# Fitting a minibinder to a SiaC family protein

The target is a protein from Bacteroidota that contains a SiaC family regulatory phosphoprotein domain. The sequence used here may cover just one domain of it.

Target sequence: MESLLIQNTEDTPQIDFDLGTGIFSISGRSLPENAIEFYMPILEWIEKVLSETSDKTFVFEIKLEYFNTASSKQLAKMLLMIEKYNDLHNITIRWCYEKEDNDMLVSGNQYSKFLKLKFEFLEY

The binder is a 68-residue miniprotein with this starting sequence: NAEWAKLTIEEKVAVLREEKGGKPFTEQDLIDLFLDQLADAGGKLTEEVIDDVESQVQAIAAYIEAHQ

This is the structural model for those sequences.
């Protein structure tokens, strides 16, 4: 498996999934024209890594300035998929929100309510 | 949530409009609705449930847009 790097655009986030550090970062803005198409390879990559390894420590860093409704569905699917492997690894979801971005903080808390994943909330 | 699930789209929109007090809906309101409905599903959450909830939210959004 190789690390996954997708360069951001104005409306799509940067994907920087570094196998060497175990820090898998999604950052920027998520308003893709086709959210399913954008996120499908990302979800496939994550599942391959998590299913083919065990006893690793991973941090999924979600550092989004914005995301639209279509992206919110894809994030829910991604996090639910990660939860399937929570017992195989030490997984932390690091939900990052800008100072004064109450909507982003609320959204992160909402995700944490229906998932059995460990959430860490980080202001930046 | 059995009470919410029994409502038609029109009835759900009426409830949501009452909560907004006549203010216009935003995309964040739709995201909040989506995530709240997933939280209500709790430990029964699957990809199929996520898809169903999203479809319902989209129907609500379409109804609101069509009946402004």
């Amino acid at each position: 498996m190789e690390s996954l790097l997708i360069q951001n655009t104005e409306d799509t986030p940067q994907i920087d999934f570094d196998l060497g550090t175990g820090i898998f970062s999604i950052s920027g803005r998520s308003l893709p024209e086709n959210a399913i198409e954008f996120y499908m390879p990302i979800l496939e990559w994550i599942e391959k890594v998590l299913s083919e390894t065990s006893d690793k420590t991973f941090v999924f860093e979600i550092k989004l300035e914005y995301f639209n409704t279509a992206s919110s569905k894809q994030l829910a699917k991604m996090l639910l998929m990660i939860e399937k492997y929570n017992d195989l690894h030490n997984i932390t979801i690091r939900w990052c929100y800008e100072k004064e971005d109450n909507d982003m903080l609320v959204s992160g808390n909402q995700y944490s309510k229906f998932l059995k994943l460990k959430f860490e909330f980080l202001e930046y | 949530n059995a009470e919410w699930a029994k409502l038609t789209i029109e009835e759900k929109v009426a409830v949501l409009r009452e909560e907004k007090g006549g203010k216009p809906f935003t995309e964040q309101d739709l995201i909040d609705l989506f995530l709240d409905q997933l939280a209500d599903a709790g430990g029964k959450l699957t990809e199929e449930v996520i898809d169903d909830v999203e479809s319902q939210v989209q129907a609500i959004a379409a109804y609101i847009e069509a009946h402004q």

The site on the target includes a loop (Y66, F67, N68), a helical stretch from T69 to L80, and another from D103 to F114. The binder meets it with helices 3 and 4 and the loop between them. All structures and binding effects described here come from prediction, not measurement.

Each mutant is built from the best design so far, called the parent, and compared with it. Replacements are always in the binder.

## Helix 3 and the adjoining loop

The first mutant combines I to L at position 31, L to M at position 35 and L to F at position 45. In the parent, I31 packs on the target's F67, N68, T69 and S72, L35 on its S107, Q110, Y111 and F114, and L45 on its L80 and F114. According to the prediction, the mutant is far worse at holding the target. No reliable complex emerges. All three side chains remain nonpolar, so shape probably matters, although the responsible position is unknown.

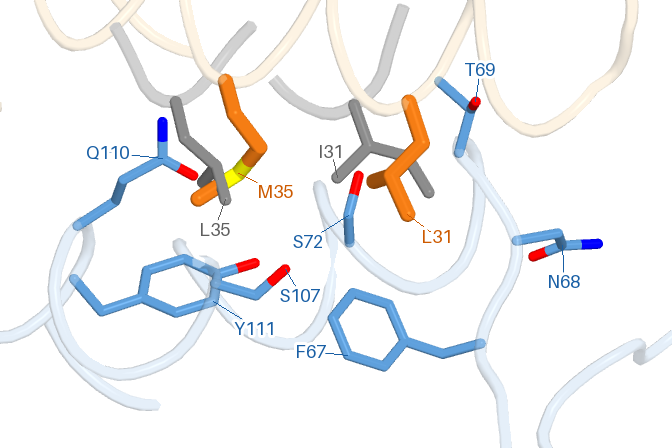
I to L at position 31 and L to M at position 35 near target F67, S72 and Y111, with old side chains gray, new ones orange and target residues blue. The close-ups each come from a single predicted structure, whose polar contacts are dashed; a bond that most other predictions lack is treated as absent in the text.

Next is K to N at position 44, a loop residue with no lasting target contact. The replacement is predicted to leave binding about unchanged. N44 also makes no stable contact, which likely explains the indifference. The parent keeps K44.

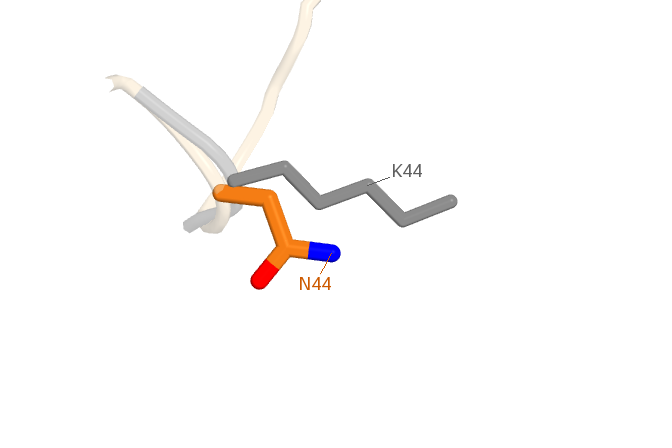
K to N at position 44, with no target residue near enough to draw.

F34 rests on the target's S72, K73 and A76, and F to Y at position 34 adds a hydroxyl to its ring. This mutant loses heavily on predicted affinity. Y34 keeps S72 and K73 but leaves A76. Elsewhere, binder I50 gains contact with target K73, and binder D51 loses a salt bridge to target K77. The hydroxyl may suit this snug spot poorly and disturb its neighbors.

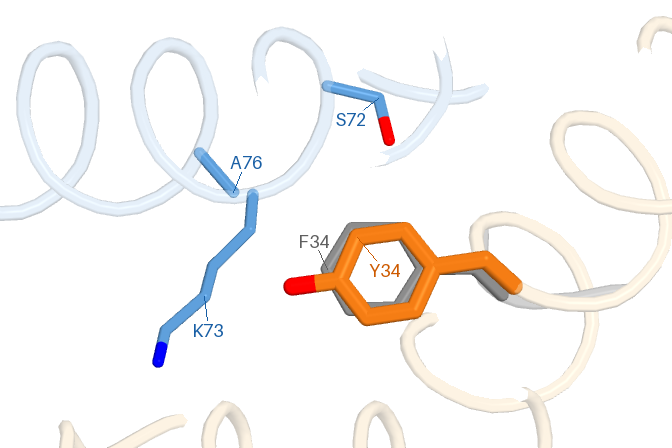
F to Y at position 34, with target S72, K73 and A76.

## Contacts across both helices

Another mutant carries D to E at position 32, A to M at position 39 and D to Q at position 51. D32 has a backbone hydrogen bond with target Q110, A39 grazes target F114, and D51 forms salt bridges with target K73 and K77. With these replacements, the binder is expected to bind far less tightly, and it finds no dependable pose. Lost charge or added bulk could be responsible, but this mutant cannot separate them.

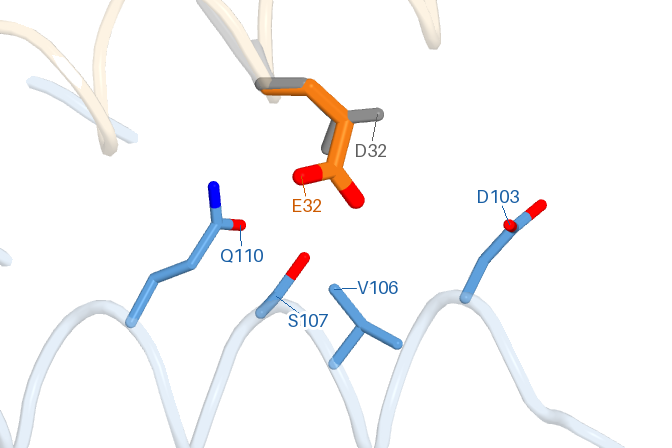
D to E at position 32, laid onto the parent's pose, with target D103, V106, S107 and Q110.

E27 packs on target N68 and hydrogen bonds to the side chain and backbone of target T69. E to L at position 27 is joined by L to G at position 35 and L to K at position 45, where both leucines touch target F114. The parent is predicted to remain by far the better binder. The mutant cannot be placed with confidence, plausibly because it gives up polar contacts and nonpolar packing at once.

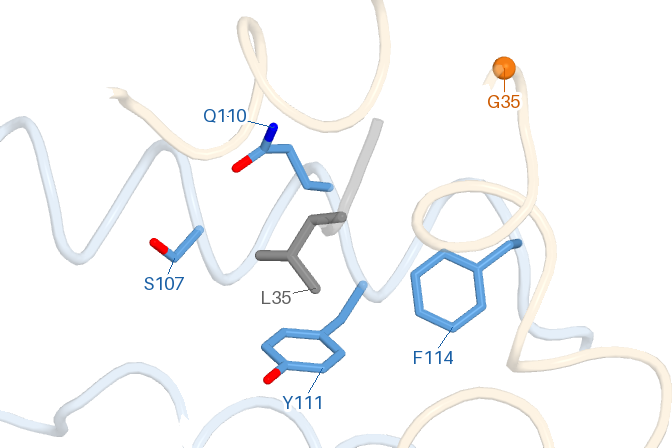
L to G at position 35, laid onto the parent's pose, with target S107, Q110, Y111 and F114.

Now take E to T at position 27, I to F at position 31 and I to V at position 50. E27 and I31 both meet the target's N68 and T69, while I50 lies on its A76, K77 and L80. The prediction makes this mutant much worse at holding the target, with no trustworthy complex. Two shortened side chains may fall short of their partners, or the new ring may crowd the site.

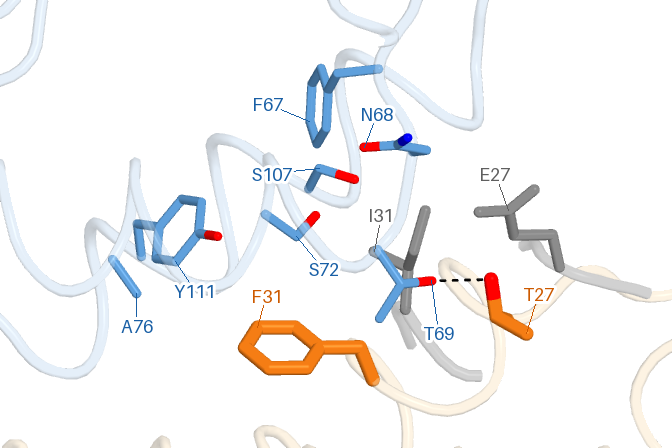
I to F at position 31 and E to T at position 27, with target F67, N68, T69 and S72.

Q to L at position 28 comes with I to A at position 31 and L to F at position 38. Q28 touches target D103, I31 covers target F67 through T69 and S72, and L38 touches target F114. The combination is predicted to leave a far poorer binder, whose pose is uncertain. Alanine could leave a cavity, but the other replacements are also suspects.

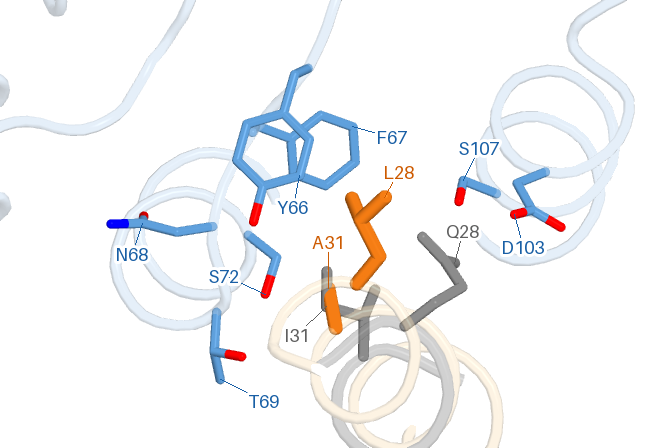
I to A at position 31 and Q to L at position 28, with target F67, S72, D103 and S107.

D to Q at position 51 is now tested alone, at the aspartate that pairs with target K73 and K77. The mutant loses by a wide margin on predicted affinity. Q51 holds no steady contact, and binder I50 slips off target A76. Glutamine is polar but neutral, so the two lysines appear to need a negative partner. This replacement could by itself account for the decline of the earlier triple mutant containing it.

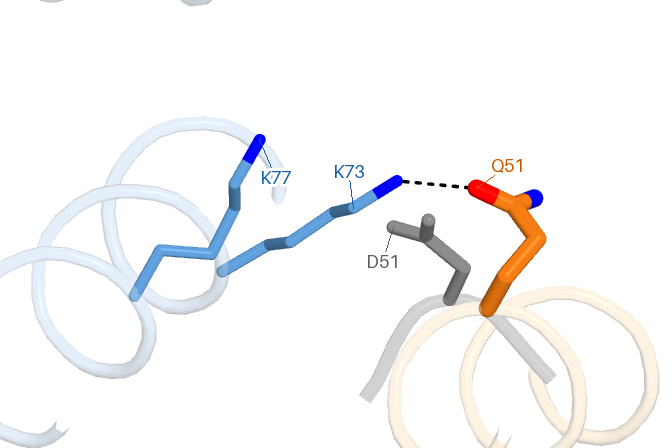
D to Q at position 51, with target K73 and K77.

## The face around target D103 to F114

A to V at position 39 enlarges a side chain that only brushes target F114. With valine, the binder is expected to bind more tightly. V39 packs on target Q110 and K113. Such polar residues have hydrocarbon stems, and a short, branched side chain can plausibly cover them with little loss of its own freedom. This mutant becomes the parent.

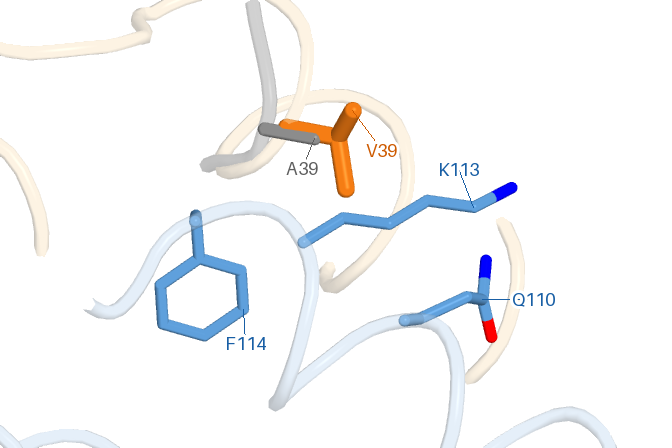
A to V at position 39, with target Q110, K113 and F114.

Q to L at position 28 alters the residue lying against target D103. The parent is predicted to outperform this mutant by a large margin. L28 still touches D103, while binder V39 loses target Q110. A likely reason is that leucine shields a carboxylate from water without offering it a hydrogen bond.

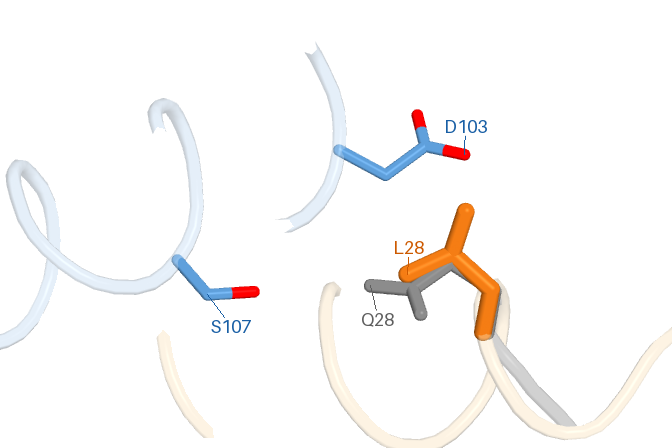
Q to L at position 28, with target D103 and S107.

The next mutant has F to T at position 34, V to L at position 39 and T to F at position 46. F34 sits on target S72, K73 and A76, V39 sits on target Q110 and K113, and T46 skims target L80. According to the prediction, it holds the target far worse, and no convincing pose is found. Removing the ring at 34 may be costly, though its effect is not isolated.

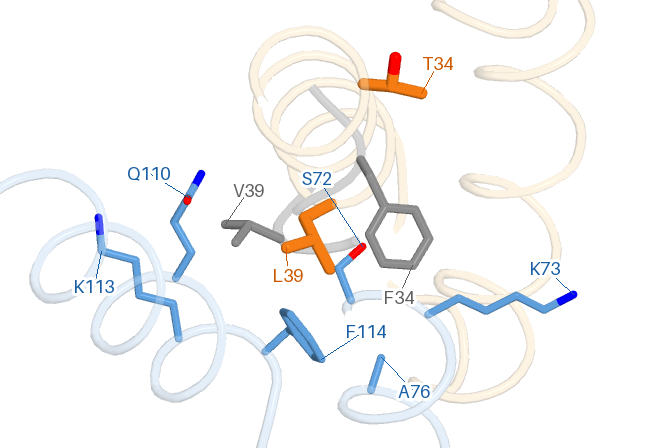
V to L at position 39 and F to T at position 34, laid onto the parent's pose, with target S72, K73, Q110 and K113.

V to M at position 39 puts a longer side chain where valine meets target Q110 and K113. It is predicted to leave a much poorer binder. M39 touches the same residues, but distant binder E27 loses a hydrogen bond that the parent makes to target Y66. The local contacts do not explain the decline. Taken with alanine and valine, the result suggests that this position favors modest, compact bulk.

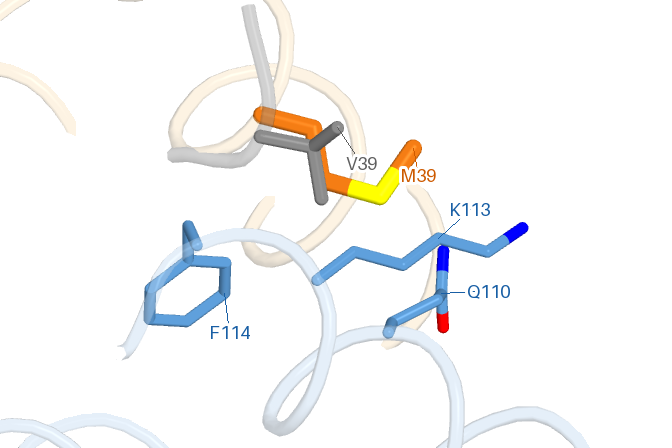
V to M at position 39, with target Q110, K113 and F114.

I to L at position 31 returns, with L to V at position 35 and D to K at position 51. The original residues engage, respectively, the target's F67 region, its S107 to F114 face, and its K73 and K77. The mutant loses greatly on predicted affinity and has no reliable pose. A lysine facing two lysines should be repelled, in keeping with the glutamine result, but the packing changes may contribute too.

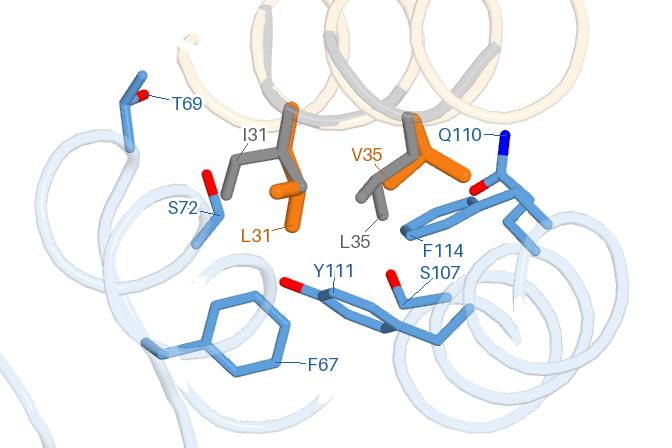
L to V at position 35 and I to L at position 31, laid onto the parent's pose, with target F67, S72, Y111 and F114.

In the current parent, D32 makes only glancing contact with target S107. With D to S at position 32, the binder is expected to bind more tightly. S32 hydrogen bonds to target Q110 through both backbone and side chain. The small hydroxyl may suit that amide better, and removing a negative charge near target D103 may also help. The mutant becomes the parent, carrying V39 and S32.

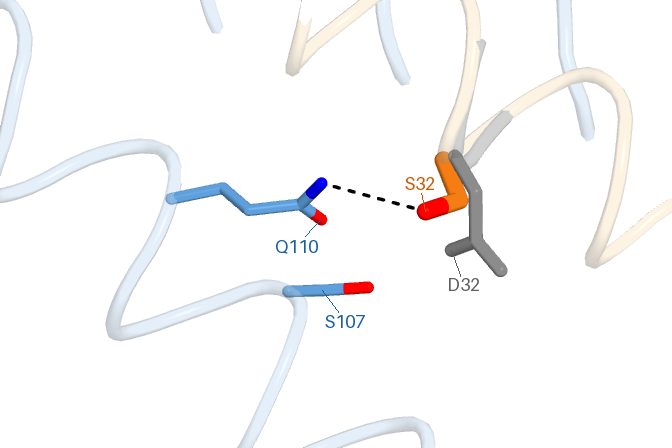
D to S at position 32, with target S107 and Q110.

## Helix 4 and the connecting loop

I to Y at position 50 replaces a residue that packs on target A76 and K77. The parent is predicted to remain the better binder. Y50 packs on target K77 and L80 and hydrogen bonds to the backbone of target K73. However, binder D51 loses both salt bridges, and binder E27 loses its bond to target Y66. The larger ring seems to gain its contacts at the expense of more valuable ones.

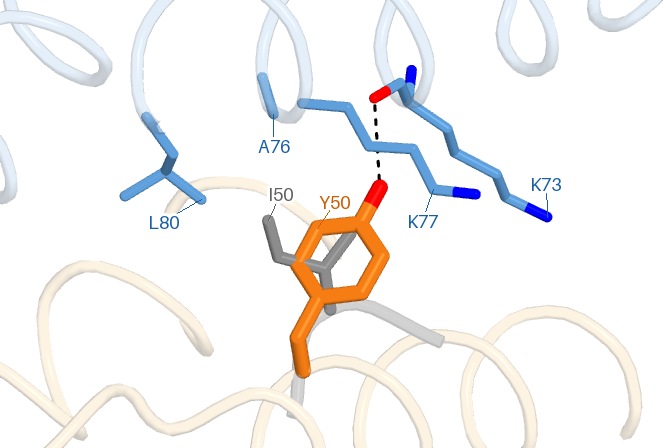
I to Y at position 50, with target K73, A76, K77 and L80.

The following mutant combines G to A at position 42, L to V at position 45 and E to D at position 54. G42 has no regular contact, L45 packs on target L80 and F114, and E54 packs on and forms a salt bridge with target K73. According to the prediction, the mutant is better at holding the target. A42 now reaches F114, while V45 and D54 keep their predecessors' partners. Binder L35 and V39 lose contact with F114, and binder S32 loses its side-chain bond to target Q110. The loop may fit F114 more closely, but no single replacement can be credited. All three pass into the new parent.

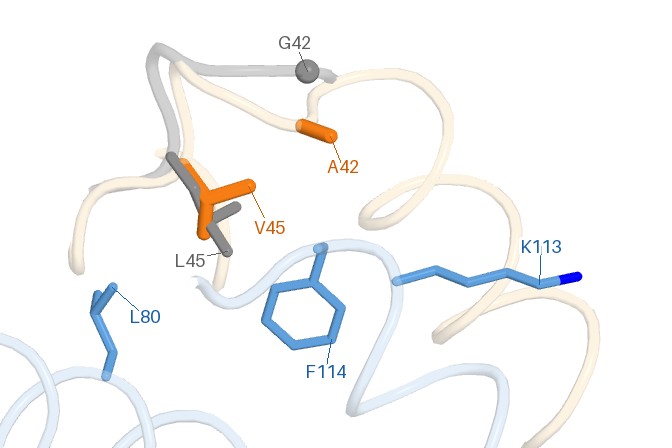
L to V at position 45 and G to A at position 42, with target L80, K113 and F114.

## Along helix 3 and beyond

Tyrosines enter together as I to Y at position 31, L to Y at position 38 and Q to Y at position 58. I31 packs on target F67, N68, T69 and S72, L38 packs on target F114, and Q58 has no consistent partner. The set is predicted to leave a far poorer binder, without a credible pose. Large rings may overfill the two packed positions.

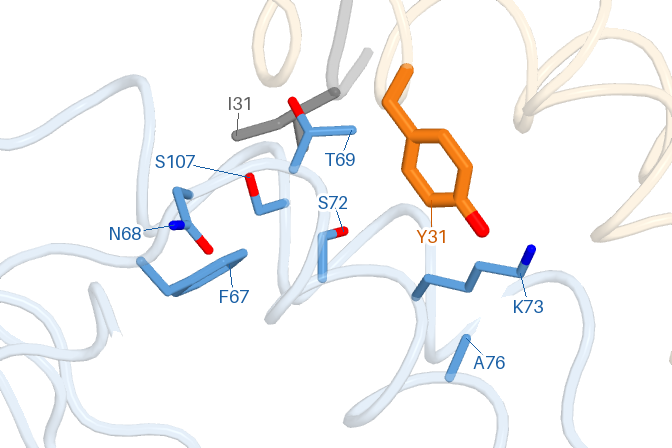
I to Y at position 31, with target F67, N68, T69 and S72.

L to I at position 30 reshapes a side chain that just reaches target T69. The mutant roughly ties on predicted affinity. I30 packs on T69, and binder S32 regains its side-chain bond to target Q110. These additions are apparently too minor to matter, and L30 stays.

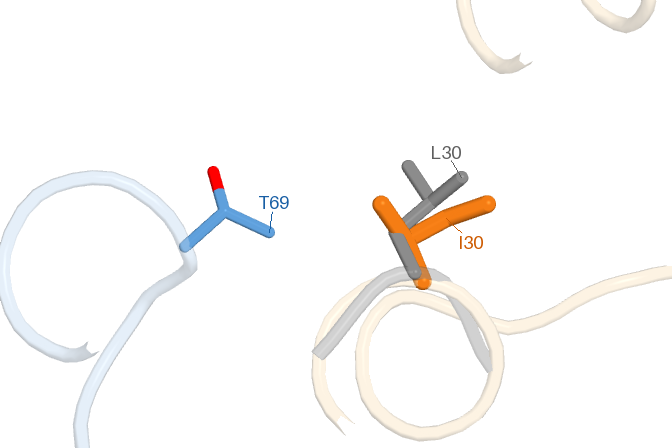
L to I at position 30, with target T69.

D to Y at position 36 replaces a residue that hydrogen bonds to target Q110. With tyrosine, the binder is expected to bind about as tightly. Y36 only grazes Q110, and binder S32 loses its backbone bond to that residue. This suggests that individual hydrogen bonds to Q110 are dispensable. D36 is retained.

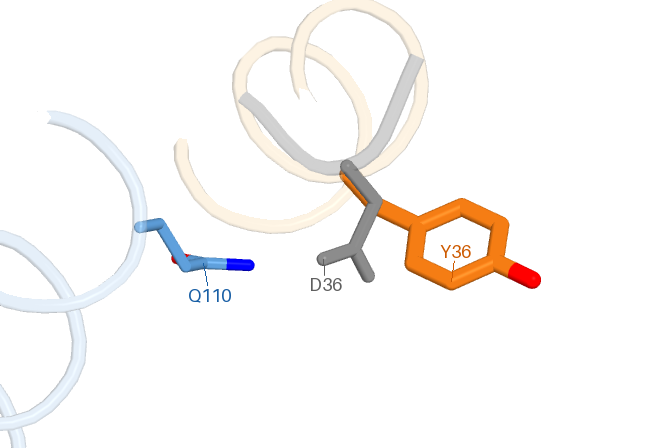
D to Y at position 36, with target Q110.

## What the predictions favor

The best design carries D to S at position 32, A to V at position 39, G to A at position 42, L to V at position 45 and E to D at position 54. Its interface is modelled with confidence, and it is predicted to bind far better than the starting design.

Final sequence: NAEWAKLTIEEKVAVLREEKGGKPFTEQDLISLFLDQLVDAAGKVTEEVIDDVDSQVQAIAAYIEAHQ

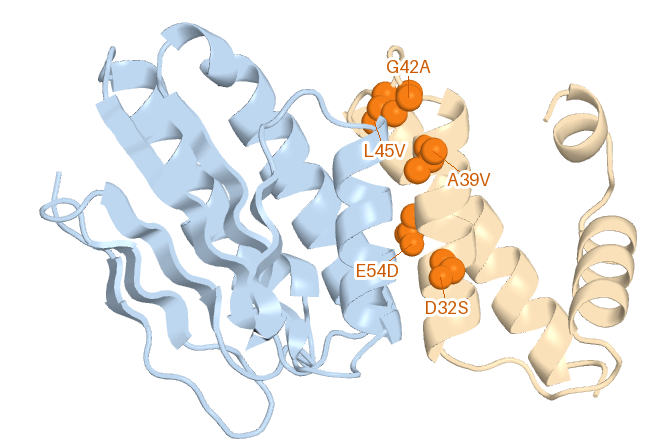
The final complex, with the target pale blue, the binder pale orange and side chains that differ from the start as orange spheres.

The predictions favor a closely fitted nonpolar center, made of binder I31, F34, L35, L38 and I50. Tyrosine at 34 or 50 weakens predicted binding. Every mutant altered at 31, 35 or 38 fares much worse, although those positions are changed only in combinations. Near target Q110, K113 and F114, compact residues are favored: serine at 32, valine at 39 and, as part of a set, alanine at 42 and valine at 45.

Around this center, the target's K73 and K77 call for negative charge, most clearly at binder position 51, with D54 supplying another salt bridge. Binder Q28 lies against target D103 and, in the final design, hydrogen bonds to target S107, so a polar side chain is favored there. Binder E27 bonds to target Y66 and T69, though it is never tested alone. Positions 30, 36 and 44 tolerate the replacements tried. The predictions argue against removing the charge at 51, putting leucine at 28 or methionine at 39, and adding bulk where the fit is already close.